# Side-chain substitutions in a minibinder against an MmyB-like ligand-binding domain

The target, the ligand-binding domain-containing protein of an MmyB-like transcription regulator from Actinomycetes, presented a chemically mixed site. Its helices and loops placed hydrophobic side chains among both acidic and basic ones, so a binder had to cover nonpolar surface while accommodating charges of either sign.

Target sequence: MQRILDAMTLAPAYVRNGRLDVLAANQLGRAVFAPLFDASTRTPNIARFIFLDPAAQDFYVEWERLAGDTVALLRAEAGRDPYDRVLSDLVGELSTRSDVFRTWWAAHNVRQHRSGTKHLHHPVVGDLTLEFESMDLTADTGLRLNAYSAEPGSPSQEALNLLASWTAAPHARSATRQGD

Starting 94-residue minibinder: DDFDFDFDFDFDLDDEDDIEEFIEFLAEFGLEGLSEDTAERLFELYRVYRDGDAEDIAEHYAEKYEEFDEDFRDAYFDFYALLRGLDLLRRRRR

Structure prediction before any mutation:
């Protein structure tokens, strides 16, 4: 898994399970989703970031839509494996700590998206408009690969190229490394 | 998200007001449209929770799984998730 991710040097990518834990990512994926990876010293979780970390609303331009989609994904997973204790722990935590999560969880919406456009406000490179694909990993039941790309020649592609350049060099110091 | 939980119900299954309050509370966590029978069964499992924690509910569920009908099994996840969230809040207050 990680070796395939590492070979995808020009496409930000990560692998997540049905609970939305991020289990692996390539270097560009970590750079693009730095707010997610910086939010916790534990395994990053997309739902925990979206509903409990205030940086998420700055990072995801369309946060409200993404939050709704996230609830729908967790609802679908609860339907698939209702005995997953780790999932029920996550849902309980989100329900008791987030009014938005609790309200939308009760609405019982169903997930509808496998691909689309994400609009991000990246803390270093600014606005990113990325196309994404979410793909099942048939050899690893319950795992999905999310991969992102920008329109060739766009400002977003230039921003991705800049991030890739900074993460590739061992001594690369962005303006943010020292005293930012 | 500062939901204030007060679960110190004096549980009397013959008291319709206690059952109605429990049903209304469950609805805030997505457990709407429950039959009275399902609500009463969840109420009984809540008693197990008061003496233990949500893991005691999971053990009780596993022991009684074949006795649960399809409607109750559908409601169980949201109920168990609620109890796990309440355990989290209790630990922070203890």
């Amino acid at each position: 898994m990680q070796r395939i991710l590492d070979a995808m040097t020009l496409a930000p990518a990560y692998v997540r399970n049905g609970r939305l834990d991020v289990l692996a990512a390539n270097q560009l994926g970590r750079a693009v989703f730095a707010p997610l990876f910086d939010a916790s010293t534990r395994t990053p979780n997309i739902a925990r970031f979206i509903f409990l970390d205030p940086a998420a609303q700055d990072f995801y331009v369309e946060w409200e839509r993404l939050a709704g989609d996230t609830v729908a994904l967790l609802r679908a997973e609860a339907g698939r494996d209702p005995y997953d204790r780790v999932l029920s722990d996550l849902v309980g935590e989100l329900s008791t700590r987030s009014d938005v999560f609790r309200t939308w969880w009760a609405a019982h919406n169903v997930r509808q998206h496998r691909s689309g456009t994400k609009h991000l406000h990246h803390p270093v490179v600014g606005d990113l408009t990325l196309e994404f694909e979410s793909m099942d990993l048939t050899a690893d039941t319950g795992l999905r690969l999310n991969a992102y790309s920008a329109e060739p020649g766009s400002p977003s592609q230039e921003a991705l190229n800049l991030l890739a350049s900074w993460t590739a060099a061992p001594h690369a110091r962005s303006a943010t490394r020292q005293g930012d | 998200d500062d939901f204030d939980f007060d679960f110190d119900f004096d549980f009397d299954l013959d008291d319709e007001d206690d059952i109605e309050e429990f049903i209304e509370f469950l609805a805030e966590f997505g457990l709407e449209g429950l039959s009275e029978d399902t609500a009463e069964r969840l109420f009984e499992l809540y008693r197990v929770y008061r003496d233990g924690d949500a893991e005691d509910i999971a053990e009780h569920y596993a022991e009684k799984y074949e006795e649960f009908d399809e409607d109750f099994r559908d409601a169980y996840f949201d109920f168990y998730a609620l109890l796990r969230g309440l355990d989290l809040l209790r630990r922070r207050r203890r």

All structures and binding outcomes were computed with a model, and none was measured. Each mutant carried one binder substitution and was compared with the baseline, the best design up to that point.

## 1. Ala58Leu

Ala58Leu, in helix 3, left the modelled interaction essentially unchanged and was not retained. Leucine lay against target Arg85, as alanine had. Binder Glu55 gained a salt bridge to that arginine while binder Tyr80 lost touch with it, with no net benefit.

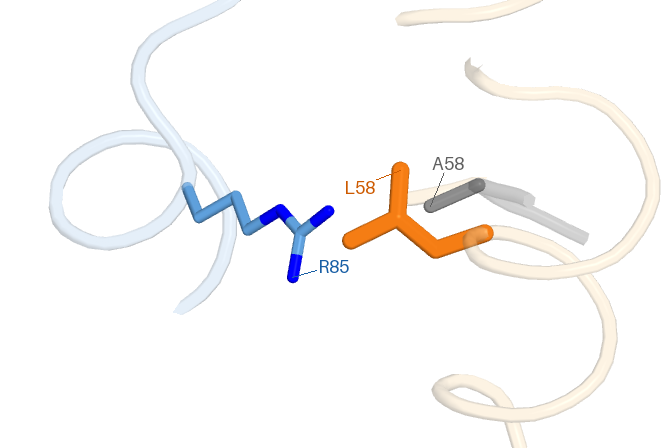
Ala58Leu beside target Arg85, with the old side chain in gray, the new one in orange and target residues in blue. Here and below, any dashes link polar atoms that lie close in one sampled model; the description keeps to bonds found in a majority of the models.

## 2. Glu28Ile

The helix 1 mutant Glu28Ile came out level in the prediction and was set aside. Glutamate had only grazed target Arg102 and Ala106, and isoleucine grazed Arg102 alone. Such marginal contact probably left little to gain from a hydrophobic side chain.

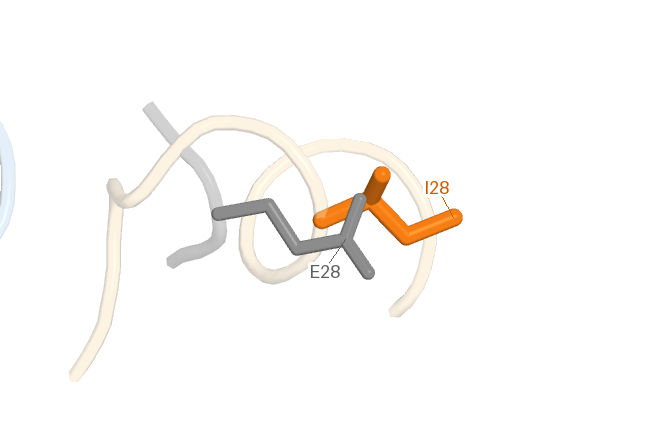
Glu28Ile, with no target residue close enough to be drawn.

## 3. Arg92Lys

Arg92Lys, in helix 4, made no appreciable difference by the score, so the baseline stood. Lysine, like arginine, placed a positive charge near target Arg97, presumably preserving any repulsion between them.

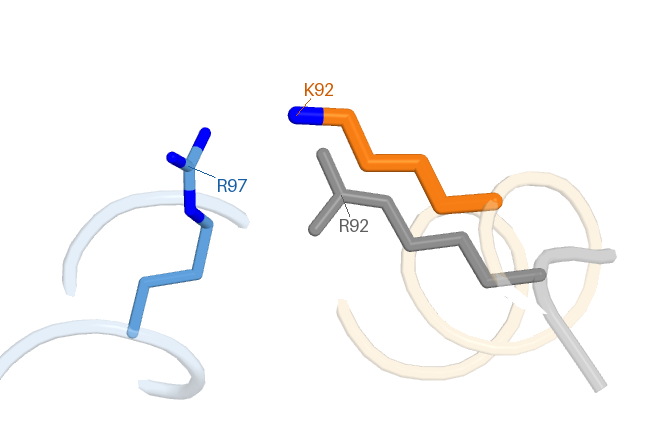
Arg92Lys with target Arg97.

## 4. Gly85Asn

With Gly85Asn in helix 4, the modelled interaction got weaker, and the mutant was rejected. Glycine had lightly brushed target Gly92, Glu93 and Thr96, whereas the mutant could not be placed reliably. Asparagine may have been too bulky for this close approach between helices.

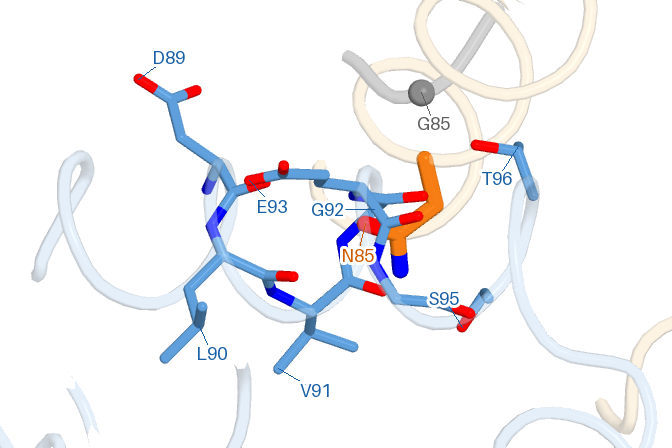
Gly85Asn laid onto the earlier design's pose, with target residues including Gly92, Glu93 and Thr96.

## 5. Phe77Thr

Phe77Thr, also in helix 4, was expected to be a weaker binder and was dropped. The phenyl ring had nestled among target Ala78, Pro82, Leu87, Ser88, Val91 and Trp105. With threonine, the binding mode became uncertain, plausibly because a small polar residue could not fill this largely hydrophobic pocket.

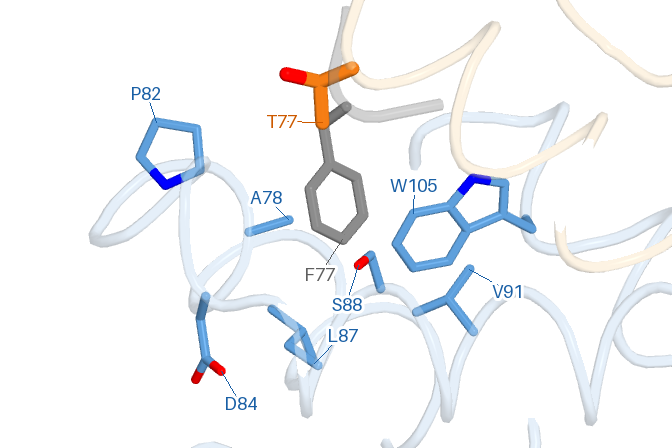
Phe77Thr laid onto the earlier design's pose, with target residues including Pro82, Leu87, Val91 and Trp105.

## 6. Tyr61Lys

The prediction for Tyr61Lys, in helix 3, roughly matched the baseline, which was kept. Tyrosine had rested against target Tyr83 and hydrogen-bonded to it. Lysine instead bonded to the backbone of target Pro82, which may have compensated. Binder Leu88 also lost contact with target Glu93.

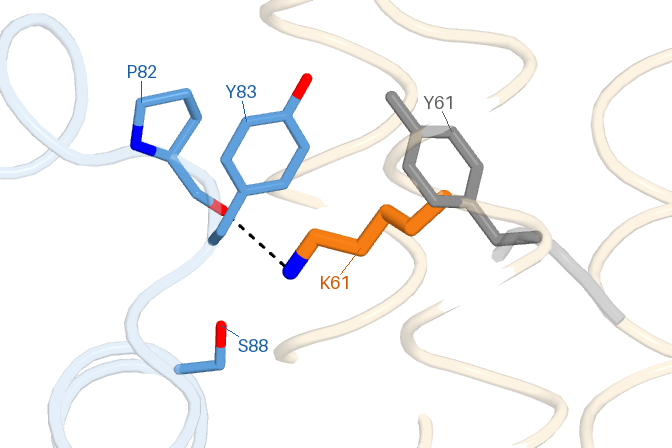
Tyr61Lys with target Pro82, Tyr83 and Ser88.

## 7. Gly85Tyr

Gly85Tyr came out behind in the prediction and was discarded. No dependable binding arrangement emerged. Where glycine had skimmed the target helix around Gly92, there was probably no room for an aromatic ring.

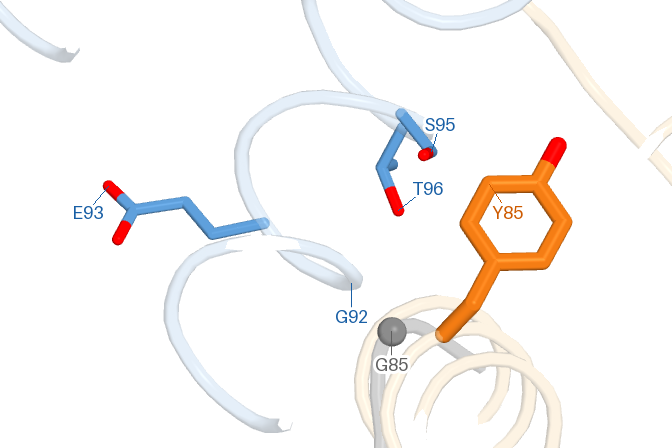
Gly85Tyr with target Gly92, Glu93, Ser95 and Thr96.

## 8. Asp78Glu

Asp78Glu, in helix 4, was inferior by the score and was not adopted. Aspartate had formed a salt bridge with target Arg75 and a hydrogen bond with Trp105, while the mutant's placement was uncertain. Since charge was conserved, the extra methylene may have pushed the carboxylate out of register with those partners.

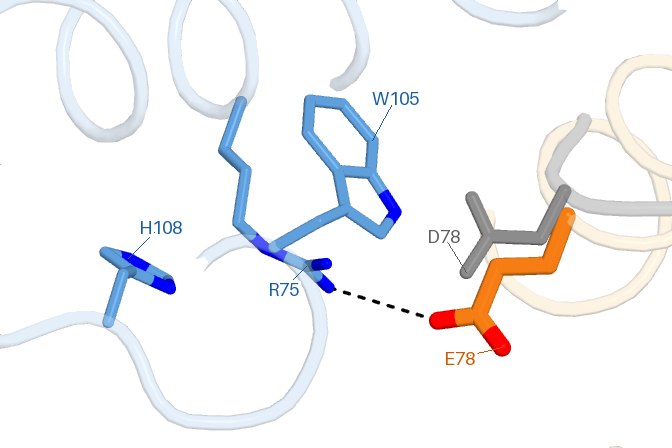
Asp78Glu with target Arg75, Trp105 and His108.

## 9. Gly85Ala

Gly85Ala weakened the modelled interaction, and glycine stayed. Even a methyl group facing target Gly92, Glu93 and Thr96 left the complex without a trustworthy orientation. Together with the asparagine and tyrosine results, this suggested that glycine's value lay in having no side chain.

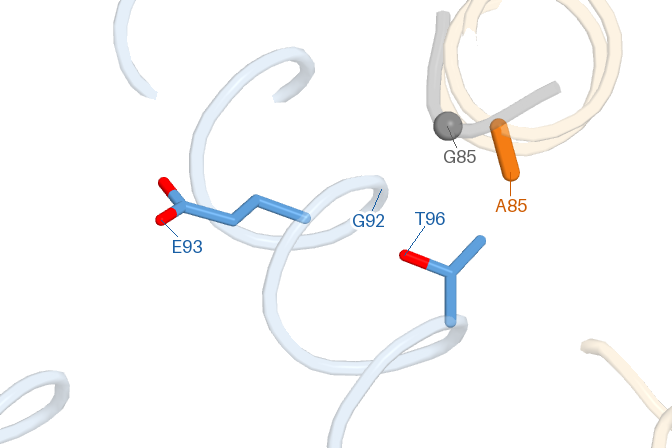
Gly85Ala with target Gly92, Glu93 and Thr96.

## 10. Arg92Glu

Arg92Glu came out ahead in the prediction and became the baseline. Arginine had sat near the like charge of target Arg97, whereas glutamate made no persistent contact with the target. The gain therefore seemed to reflect relief of repulsion, which lysine had not provided, rather than a new salt bridge.

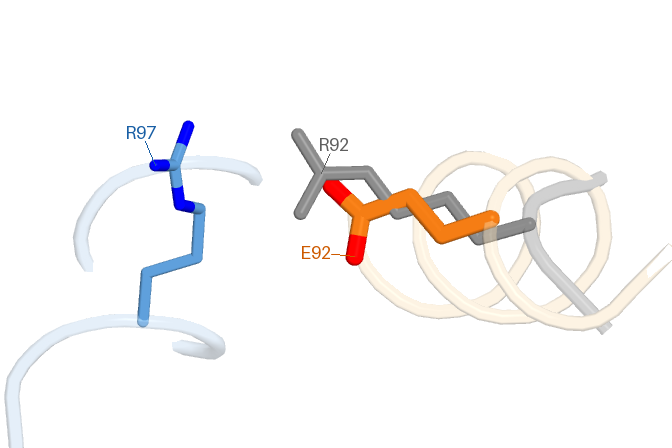
Arg92Glu with target Arg97.

## 11. Arg84Asp

The helix 4 substitution Arg84Asp was expected to give a much weaker binder and was rejected. Arginine had lain along target Asp89 and formed a salt bridge with it. The mutant could not be positioned with confidence, probably because an attractive pair had been replaced by facing negative charges.

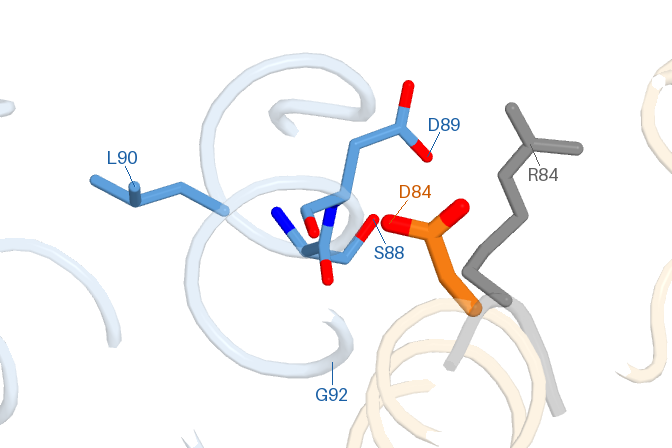
Arg84Asp laid onto the earlier design's pose, with target Ser88, Asp89, Leu90 and Gly92.

## 12. Phe5Tyr

Phe5Tyr, in the N-terminal loop, was about equal to the baseline by the score and was not kept. Phenylalanine had touched target Thr96, but tyrosine found no regular partner, and binder Asp78 settled against target Trp105. The loop contact appeared dispensable.

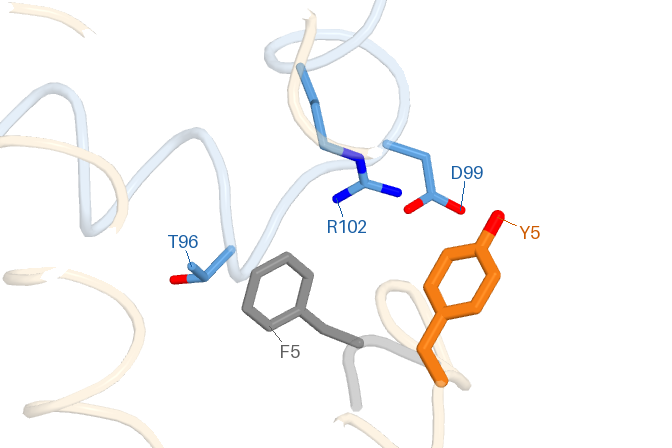
Phe5Tyr with target Thr96, Asp99 and Arg102.

## 13. Ala81His

Ala81His, in helix 4, fell far behind in the prediction and was discarded. Alanine's methyl group had fitted against target Ser88 and Val91. With histidine, the model found no convincing complex, suggesting that the larger, more polar ring could not fit between the helices.

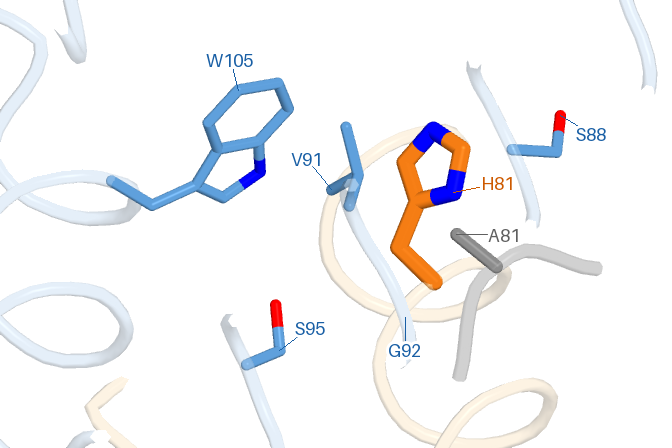
Ala81His with target residues including Ser88, Val91 and Gly92.

## 14. Ala62Glu

The modelled interaction became much stronger with Ala62Glu, in helix 3, and this mutant became the baseline. Alanine had made no lasting target contact. Glutamate reached across to lie against target Tyr83 and form a salt bridge with Arg85, so both its length and its charge probably helped.

Neighboring contacts shifted too. Binder Ala58 met target Arg85, while binder Tyr61 hydrogen-bonded to the backbone of target Pro82 and binder Tyr65 leaned on that proline. In helix 4, Tyr80, Arg84 and Leu88 lost nonpolar contact with target Arg85, Asp89 and Glu93, respectively, although the Arg84 salt bridge remained.

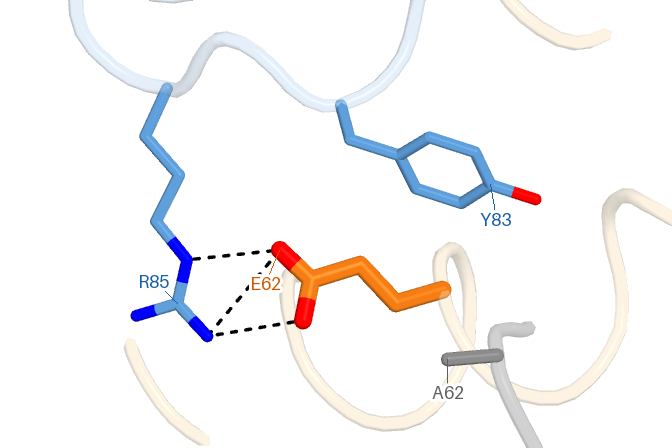
Ala62Glu with target Tyr83 and Arg85, the old binder laid onto the new pose.

## 15. Gly30Phe

Gly30Phe, in a binder loop, was far inferior by the score and was dropped. Neither residue consistently touched the target. However, binder Ala58, Tyr61 and Tyr65 lost contacts with target Arg85 or Pro82, while binder Tyr80 and Leu88 gained contacts. The loop may have needed glycine's backbone freedom to hold the helices in position, although the contacts did not establish this.

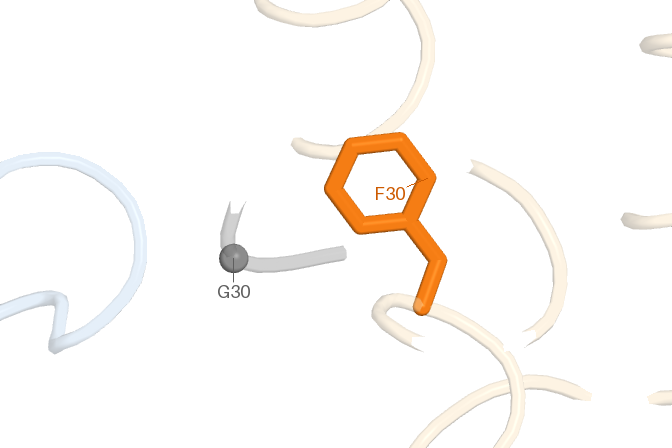
Gly30Phe, with the old binder laid onto the new pose and no target residue close enough to be drawn.

## 16. Glu28Ala

Glu28Ala neither strengthened nor weakened the modelled interaction appreciably, and the baseline was kept. Neither side chain engaged the target in any sustained way. As with isoleucine, the result suggested a tolerant, peripheral position.

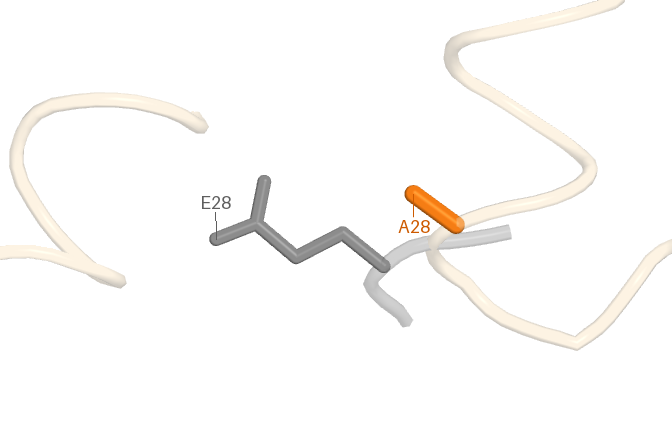
Glu28Ala, with no target residue near enough to be shown.

## 17. Glu66Pro

A much weaker binder was predicted for Glu66Pro, in helix 3, and it was rejected. Glutamate had hydrogen-bonded to target Tyr83, whereas proline had no stable partner. Also lost were the links from binder Glu55, Tyr61 and Leu86 to target Arg85, Pro82 and Thr96, respectively. Proline lacks a backbone amide hydrogen and may have distorted the helix, so the missing side-chain bond was not necessarily the whole cause.

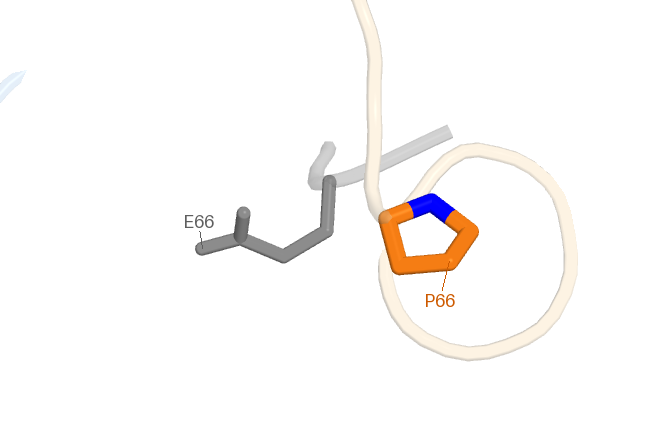
Glu66Pro, with the old binder laid onto the new pose and no target residue close enough to be drawn.

## 18. Asp1Ser

Asp1Ser, at the N-terminus, tied approximately with the baseline in the prediction and was not carried forward. Neither residue held a contact with the target, which probably explained why removing the charge mattered so little.

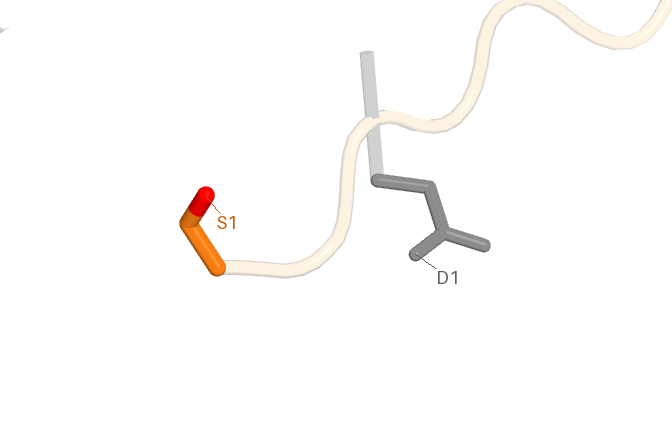
Asp1Ser, with the old binder laid onto the new pose and no target residue within drawing range.

## Final design and requirements of the site

The best design combined Arg92Glu and Ala62Glu. It came out far ahead of the starting design in the prediction, with a confidently modelled interface.

Final sequence: DDFDFDFDFDFDLDDEDDIEEFIEFLAEFGLEGLSEDTAERLFELYRVYRDGDAEDIAEHYEEKYEEFDEDFRDAYFDFYALLRGLDLLRRERR

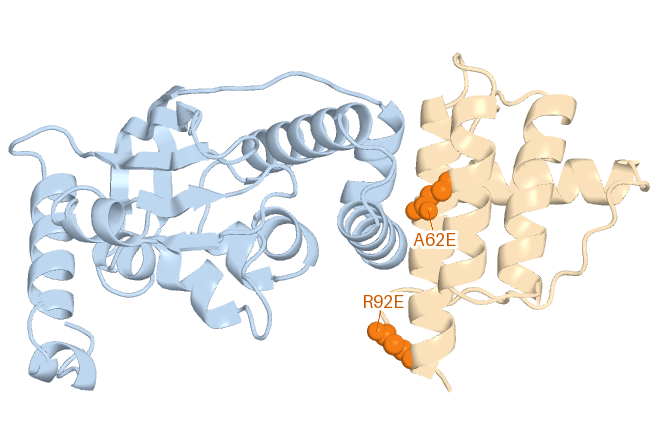
The final complex, with the target in pale blue, the binder in pale orange and side chains that differ from the start as orange spheres.

Binder helices 3 and 4 carried most of the interface. On helix 4, the predictions favored a large hydrophobic ring at position 77, in the pocket lined by target Leu87, Val91 and Trp105. They also favored the short acid Asp78 against target Arg75 and Trp105, and the positive Arg84 opposite target Asp89. Where the helices approached closely, small residues were preferred: alanine at binder position 81 and glycine at 85.

On helix 3, the predictions favored glutamate at position 62, reaching target Tyr83 and Arg85. Binder Glu55, Tyr65 and Glu66 supported this patch, while positions 58 and 61 tolerated the alternatives tried.

The features the predictions disfavored were like charges facing target Asp89 or Arg97, added bulk at binder positions 81 and 85, a small polar residue at 77 and a longer acid at 78. Proline at binder position 66 and phenylalanine in place of the loop residue Gly30 were also best avoided, the latter despite lying outside the interface.